Student: The target is the ribosomal silencing factor RsfS from Bacillota: MEIREVILKAISEKKGYDIKDYDTTSLTPFMDHMIIASTNNTRQNYSICQNIKDRLRENGYKLDFKVEGDADSRWLLIDLKDIVVHLFVREERQVYQMDRLYADVPVETYDL

The starting nanobody, numbered sequentially, is: EVQLVESGGGLVQAGGSLRLSCVASGIPVSLTLMAWYRQPPGNERDWVATILTDRTKYADSVKGRFTVSRDNAKNTLYLQMNSLEPEDTATYYCWDLLLNIWGQGTLVTVSS

In silico complex, binder last:
């Protein structure tokens, strides 16, 4: 299973929602995709982060995982090199209004 | 409101060093991809360096001379510029990918 599909499924399995996968290749050579998802609380944020790690390991990916944030964070960043994942508690995500800022960036939305 | 403010620009002799700062307000520098760009007089804005988590990348023209770093406690991004050349003369901007926000820039002039 492709790495993006593993990540998106792992987020959905733990009930992450409003999942957007931006193709950032035109914005930066640093990464190919930025995935943003919403959660309802910090415990769910952390649970999704751990599920992403578990599902990647189970699918044979041996990646160095750099995570900014911890179990109490309302905003977690997971650096998977070519893919970066932002997990937001819903209220934290609403502060930034990112959908307006990325109107010109290719994006896919997931409701799995 | 989220803002990025660059400082530390000035006039420096070729072969000299300069350290630029980018102070962020309203967004943690630790949770986003941050980059430095520069715009030489009469030219387009060129990528210089990028930092995310503990990973950095540099344009070929600055490798070995420039170092990007950050201080999360001060919410500040730095660009240490060594062995400066007249071709490094430009207005330097910091940029945040997540919100697509630019600073106002700081001018660096390298005299021969």
């Amino acid at each position: 299973m492709e790495i993006r599909e593993v990540i998106l499924k792992a987020i959905s399995e733990k009930k992450g929602y409003d999942i957007k996968d931006y193709d950032t290749t035109s914005l930066t050579p640093f990464m190919d995709h930025m995935i943003i998802a919403s959660t309802n609380n910090t415990r769910q944020n952390y649970s999704i982060c751990q599920n992403i790690k578990d599902r990647l390991r189970e699918n044979g990916y041996k990646l160095d995982f750099k995570v900014e944030g911890d179990a109490d964070s309302r905003w977690l960043l997971i650096d998977l090199k070519d893919i970066v994942v932002h997990l937001f508690v819903r209220e934290e995500r609403q502060v930034y209004q990112m959908d307006r800022l990325y109107a010109d960036v290719p994006v896919e939305t997931y409701d799995l | 409101e989220v803002q990025l403010v660059e400082s530390g620009g000035g006039l420096v002799q070729a072969g000299g060093s300069l350290r630029l700062s980018c102070v962020a307000s309203g967004i943690p520098v630790s949770l986003t991809l941050m980059a430095w760009y520069r715009q030489p007089p009469g030219n387009e804005r060129d990528w210089v360096a990028t930092i995310l988590t503990d990973r950095t990348k540099y344009a070929d023209s600055v490798k070995g001379r420039f170092t990007v770093s950050r201080d999360n406690a001060k919410n500040t991004l730095y660009l240490q510029m060594n062995s400066l050349e007249p071709e490094d003369t430009a207005t330097y901007y910091c940029w945040d990918l997540l919100l697509n926000i630019w600073g106002q820039g700081t001018l660096v002039t390298v005299s021969s």

All structures and outcomes here are computed predictions, with no experimental confirmation.

In the first trial, what is the expected effect of tryptophan in place of the binder's Thr50 and phenylalanine in place of Leu97?

Tutor: It is expected to enhance binding, so this becomes the parent. In CDR2, Trp50 extends threonine's contact with target Phe30 to Thr28 and Pro29. In CDR3, Phe97 keeps leucine's contacts with target Leu27, Thr28 and Met31 and adds packing against Thr24, Met34 and Tyr102. Larger rings plausibly cover this mostly nonpolar surface better, though either could be responsible.

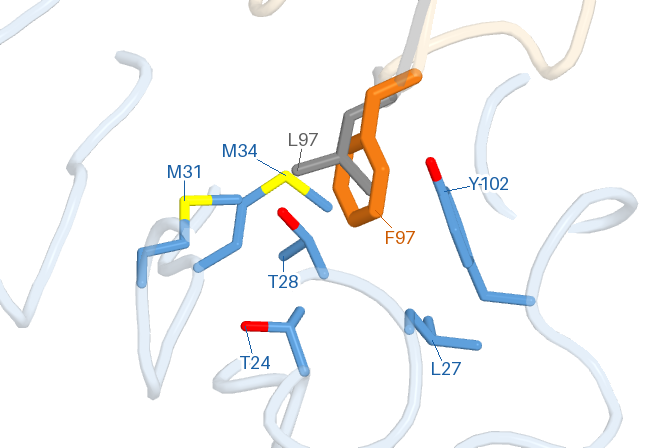
Phenylalanine (orange) in place of Leu97 (gray), with target residues including Leu27, Met31 and Tyr102 in blue. Each close-up shows one of several predicted models, with close polar atoms joined by dashes; the text goes by what most predictions agree on, which may be fewer bonds.

Student: Characterise the outcome of glutamine in place of Leu31 and tyrosine in place of Leu52.

Tutor: Greatly impaired binding is predicted, so the parent stays. In CDR1, Gln31 retains target Glu68 and Trp75, adding a backbone hydrogen bond. But Tyr52 keeps only target Asp79, losing leucine's hydrophobic partners Phe30, Leu77 and Val84. Its ring may fit poorly there.

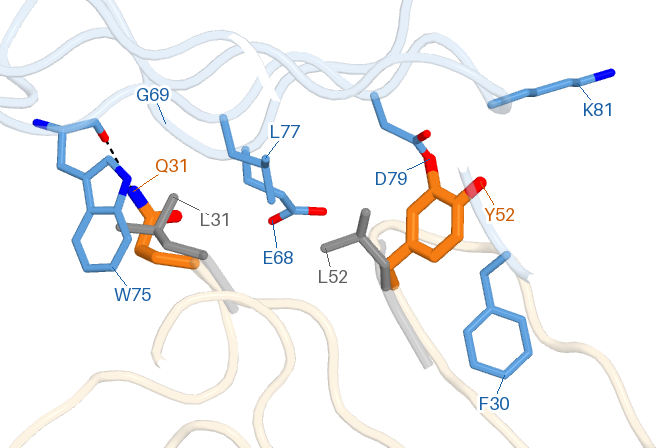
Tyrosine in place of Leu52 and glutamine in place of Leu31, near target Phe30, Trp75 and Asp79.

Student: Your verdict on arginine in place of Thr53 and glutamine in place of Asp54?

Tutor: Roughly neutral, as modelled, and not kept. Arg53 trades a hydrogen bond to target Asp79 for a salt bridge to Glu68, while Gln54 loses aspartate's bridge to target Lys66. Gain and loss may cancel.

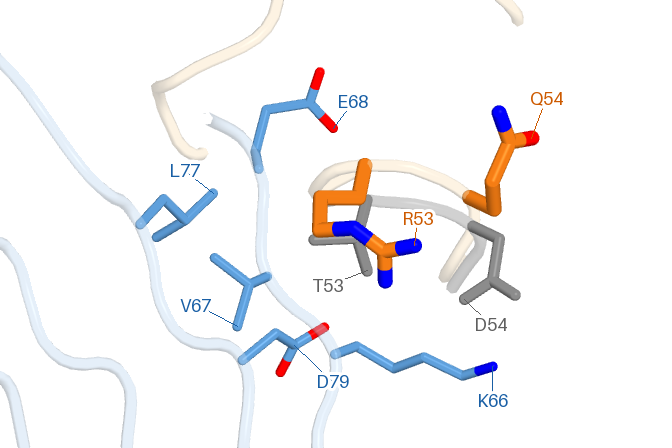
Arginine in place of Thr53 and glutamine in place of Asp54, near target Lys66, Glu68 and Asp79.

Student: How do valine in place of Thr53 and serine in place of Leu98 affect the bound state?

Tutor: It is predicted to be destabilised, so both are dropped. Val53 cannot hydrogen-bond to target Asp79. Ser98 keeps a backbone bond to target Tyr102 but loses leucine's packing against Met34, Trp75, His86 and Met98, probably leaving a hydrophobic space unfilled.

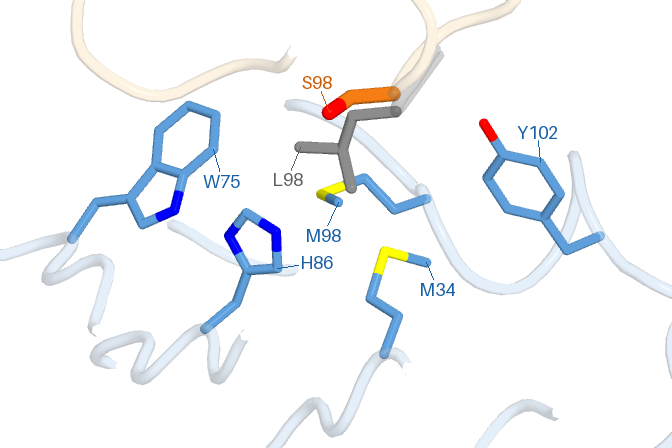
Serine in place of Leu98, near target Met34, Trp75 and His86.

Student: Is binding diminished with glutamate in place of Leu31 and asparagine in place of Asp54?

Tutor: Yes, in the prediction, and the parent stands. Glu31 still touches target Trp75 and Glu68, but its charge may repel the latter. Asn54 stays against target Lys66 without the salt bridge.

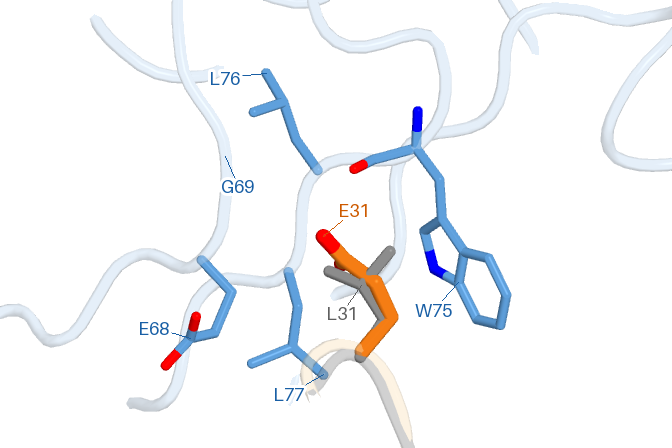
Glutamate in place of Leu31, near target Glu68 and Trp75.

Student: With leucine in place of Val29 and histidine in place of Thr32, does the binder hold on more tightly?

Tutor: Seemingly yes, as computed, making this the new parent. Neither old residue contacts the target steadily, nor does Leu29. His32, however, packs against target Trp75 and Tyr96 and hydrogen-bonds to the latter. Its polar ring is the likelier contributor, although Leu29 could help shape CDR1.

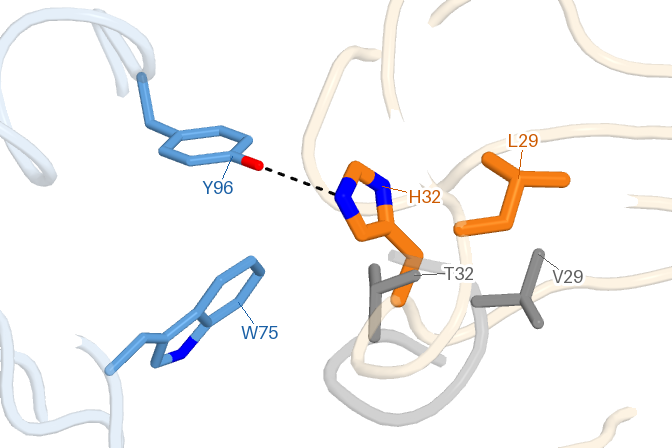
Histidine in place of Thr32 and leucine in place of Val29, with target Trp75 and Tyr96.

Student: What should we expect from glycine in place of Arg55 and arginine in place of Leu99?

Tutor: Sharply diminished binding is expected, and neither is kept. No reliable complex emerges, so only the parent offers clues. There, Arg55 packs against target Phe30, forms a salt bridge with Asp79 and hydrogen-bonds to Lys81's backbone, all beyond glycine's reach. Leu99 rests on target Tyr96, where a charge may be unwelcome.

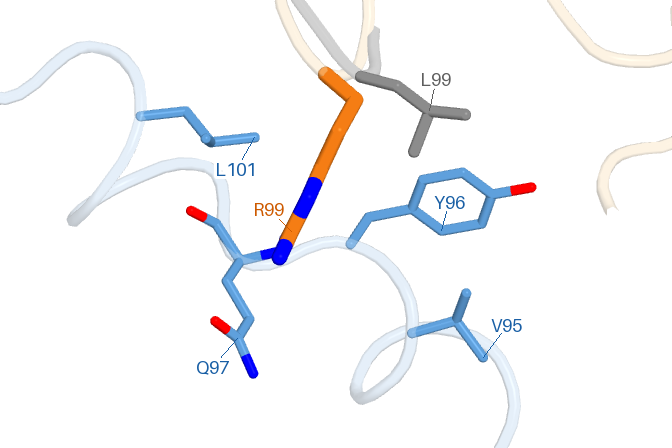
Arginine in place of Leu99, laid onto the parent's pose near target Tyr96 and Leu101.

Student: How would you characterise lysine in place of Asp54 and glutamate in place of Phe97?

Tutor: Modelled binding is severely impaired, and we keep the parent. Lys54 loses the salt bridge to target Lys66, now a like charge. Glu97 adds a hydrogen bond to target Tyr102 but gives up Thr24, Thr28, Met31 and Met34, a patch presumably ill-suited to a carboxylate.

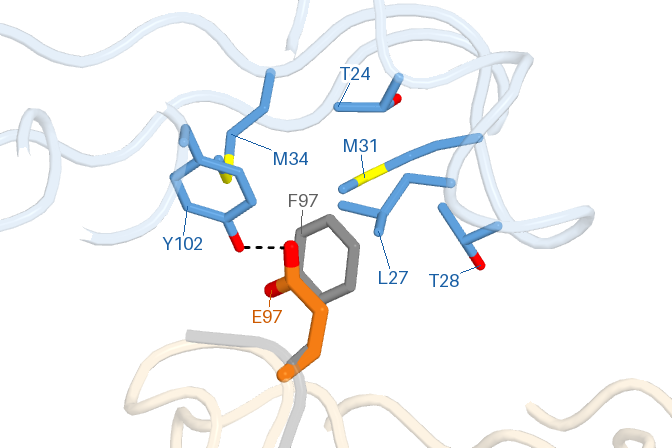
Glutamate in place of Phe97, near target Leu27, Met31 and Tyr102.

Student: And the verdict on phenylalanine in place of Leu99 and lysine in place of Asn100?

Tutor: About neutral in the prediction, so the parent remains. Phe99 adds target Met98 to its Tyr96 contact, and Lys100 keeps target Tyr102 while hydrogen-bonding to Leu101's backbone. The binder's His32 loses Tyr96, perhaps offsetting these gains.

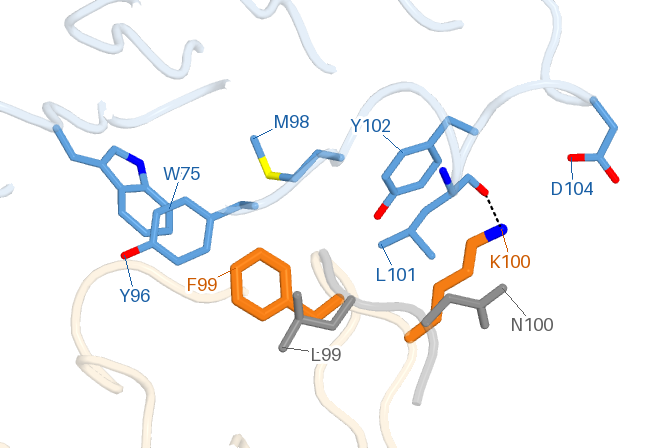
Phenylalanine in place of Leu99 and lysine in place of Asn100, near target Tyr96, Leu101 and Tyr102.

Student: What happens to the bound state with isoleucine in place of Phe97 and tyrosine in place of Leu98?

Tutor: The modelled complex is destabilised, and both are discarded. Ile97 retains only target Leu27 and Thr28, losing both methionines and the backbone bond to Tyr102. Tyr98 gains a hydrogen bond to target His86 but leaves Trp75 and Tyr96. Lost packing may outweigh the new bond.

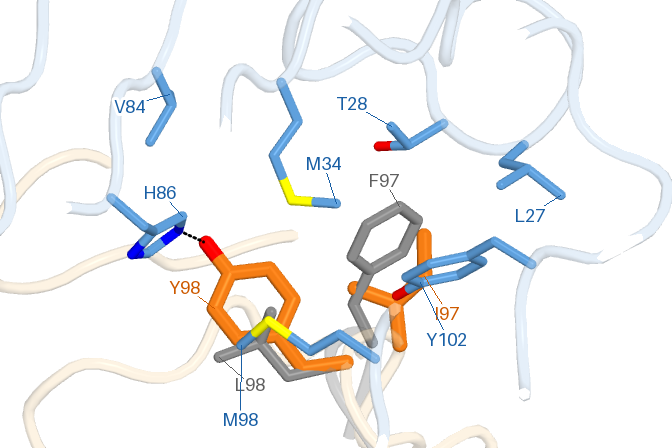
Tyrosine in place of Leu98 and isoleucine in place of Phe97, near target Leu27, Met34 and His86.

Student: Do isoleucine in place of Leu31 and glycine in place of Leu52 diminish binding?

Tutor: Yes, predicted binding falls steeply, leaving the parent unchanged. Ile31 loses target Glu68, Trp75 and Leu77, suggesting that shape matters as well as hydrophobicity. Gly52 merely grazes target Phe30, with no side chain to reach Leu77 or Val84.

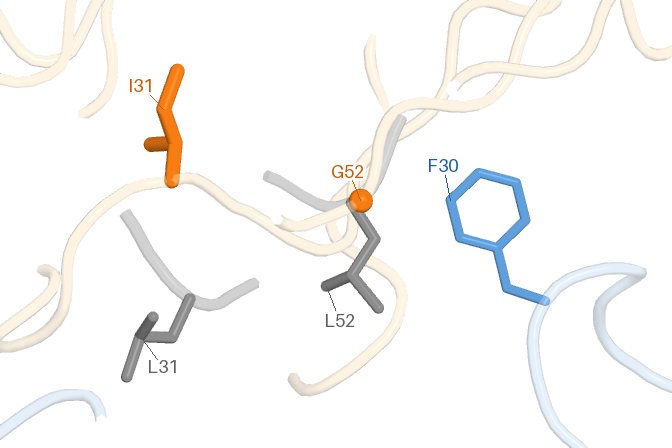
Isoleucine in place of Leu31 and glycine in place of Leu52, with the parent laid onto the new pose near target Phe30.

Student: Is the grip tighter with phenylalanine in place of Leu33 and tyrosine in place of Lys57?

Tutor: Seemingly not; the predicted grip loosens greatly, so neither stays. Phe33 keeps target Phe30 and Met31 and adds Thr28, while Tyr57 keeps Phe30 but loses Pro29. The binder's Trp47 also leaves Pro29, and His32 leaves Tyr96. Crowding is possible, but these contacts hardly explain so large a drop.

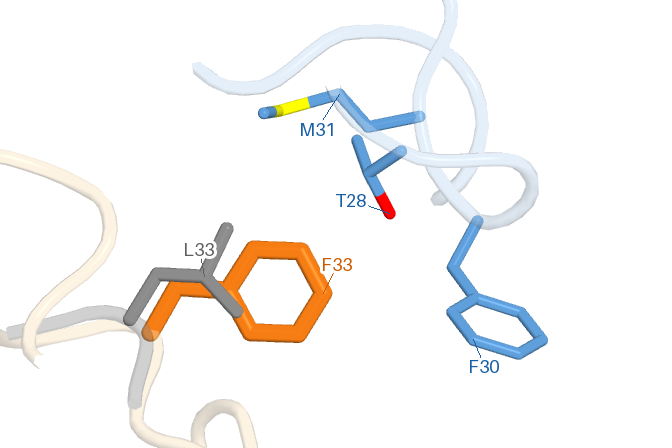
Phenylalanine in place of Leu33, near target Thr28, Phe30 and Met31.

Student: What is the expected effect of glycine in place of Leu33 and valine in place of Leu52?

Tutor: Binding is expected to diminish greatly, and the parent is retained. Gly33 loses target Phe30 and Met31, and the shorter Val52 keeps Leu77 but misses Phe30 and Val84. Both withdraw from Phe30, which suggests that enclosing this ring matters.

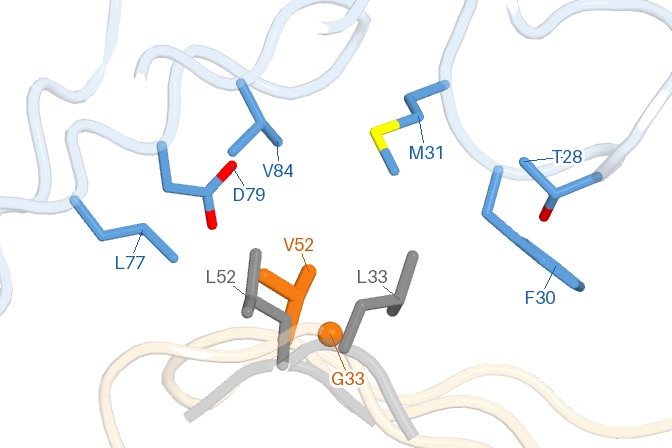
Valine in place of Leu52 and glycine in place of Leu33, near target Phe30, Met31 and Leu77.

Student: Characterise valine in place of Thr53 with methionine in place of Leu98.

Tutor: Improved binding is predicted, giving a new parent. Val53 touches target Glu68, as threonine does. The binder's Met98 keeps target Met34 and Tyr96 and exchanges Trp75 for His86, perhaps fitting better through its flexibility. Since valine also features in the weaker Ser98 variant, position 98 probably makes the difference, though the parents differ.

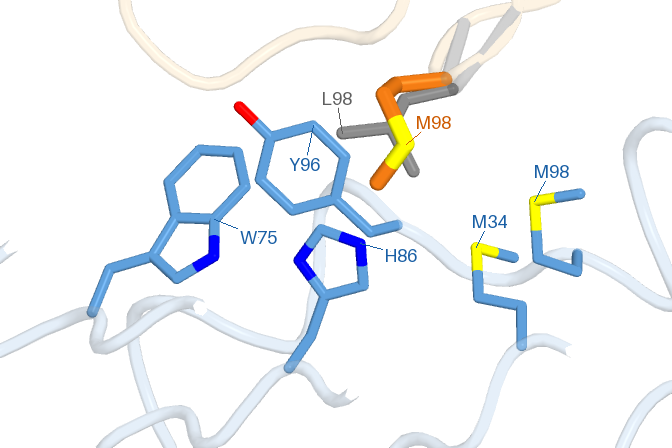
Methionine in place of Leu98, near target Met34, His86 and Tyr96.

Student: Your verdict on phenylalanine in place of His32 and leucine in place of Arg55?

Tutor: Strongly detrimental, as computed, and not carried forward. With no dependable pose, I can only infer the cause: phenylalanine cannot make histidine's hydrogen bond to target Tyr96, and leucine cannot replace arginine's bonds to target Asp79 and Lys81.

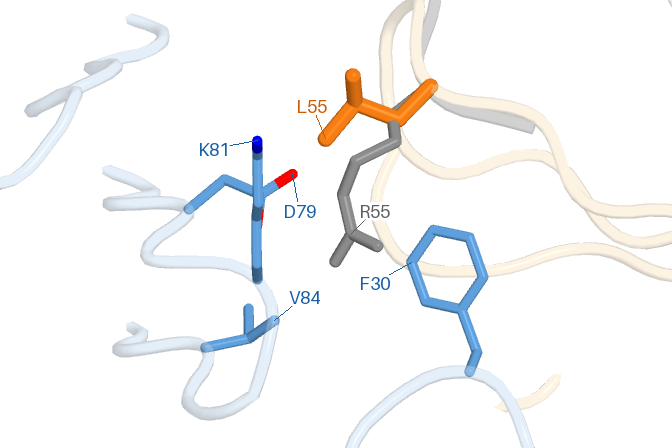
Leucine in place of Arg55, laid onto the parent's pose near target Phe30, Asp79 and Lys81.

Student: How does the bound state respond to tyrosine in place of Arg55 and isoleucine in place of Lys57?

Tutor: It is predicted to be greatly destabilised, so the parent stays. The binder's placement becomes uncertain. Tyrosine lacks the charge to pair with target Asp79, and isoleucine may not reproduce lysine's packing on target Pro29 and Phe30. Every variant lacking Arg55 loses its pose, implicating that arginine, although each carries a second substitution.

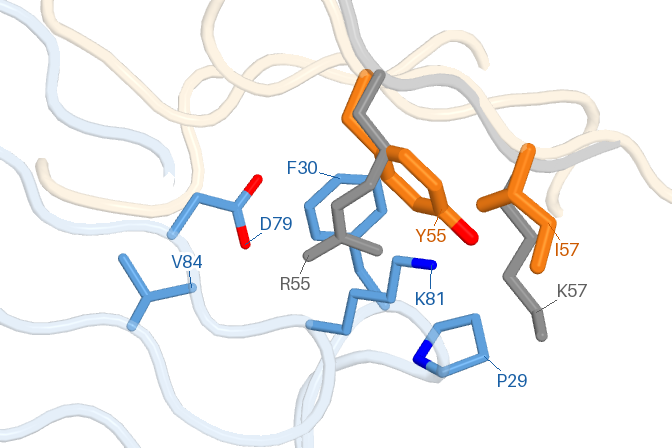
Tyrosine in place of Arg55 and isoleucine in place of Lys57, laid onto the parent's pose near target Pro29, Phe30 and Asp79.

Student: Is binding diminished with tryptophan in place of Leu31 and phenylalanine in place of Trp95?

Tutor: No, predicted binding is about the same, and the parent is kept. Trp31 preserves leucine's contacts with target Glu68, Trp75 and Leu77 and adds Gly69. Phe95 meets target Tyr102, as tryptophan does. Both sites appear to accommodate these rings.

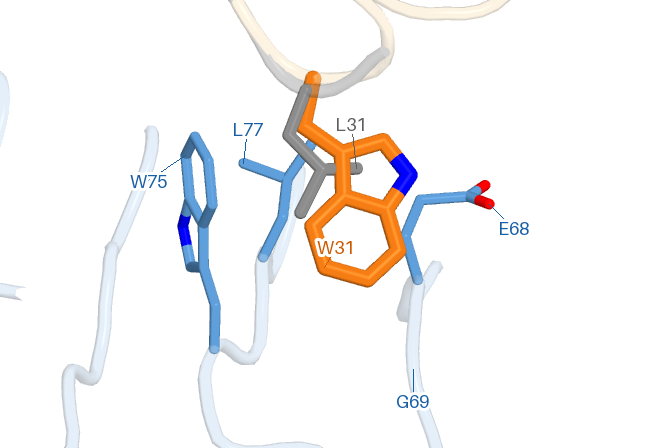
Tryptophan in place of Leu31, near target Glu68, Trp75 and Leu77.

Student: Which design is best overall?

Tutor: The one carrying Leu29, His32, Trp50, Val53, Phe97 and Met98, which is predicted to bind far better than the start: EVQLVESGGGLVQAGGSLRLSCVASGIPLSLHLMAWYRQPPGNERDWVAWILVDRTKYADSVKGRFTVSRDNAKNTLYLQMNSLEPEDTATYYCWDFMLNIWGQGTLVTVSS

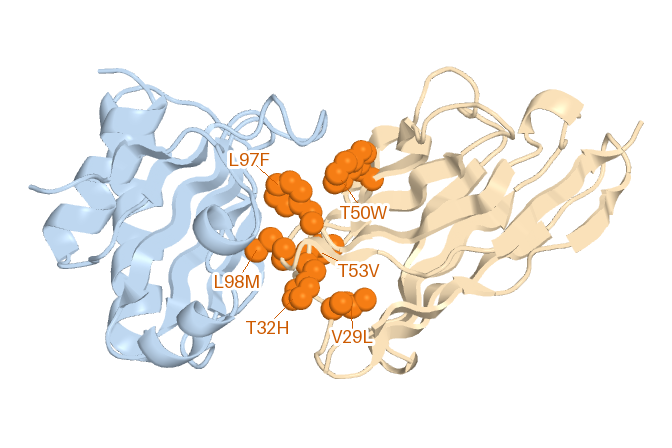
The final complex, with the target pale blue, the binder pale orange and the substituted side chains as orange spheres.

Student: So what does this target want from a binder?

Tutor: The predictions favor well-fitted hydrophobic packing with a few polar anchors. The binder's Leu33, Trp50, Leu52 and Lys57 surround target Phe30, while Phe97 covers the patch around target Leu27, Met31 and Met34. Position 98 suits a flexible nonpolar chain, and position 31 takes leucine or tryptophan against target Trp75. The favored anchors are Arg55 to target Asp79 and His32 to target Tyr96, with Asp54's bridge to target Lys66 apparently more negotiable. Positions 53, 99 and 100 allow some variety.

Because substitutions come in pairs, individual roles remain inferences. Still, the predictions argue against replacing Arg55, shrinking or enlarging Leu33 or Leu52, putting glutamate at 31 or 97, or cutting position 98 down to a small polar residue.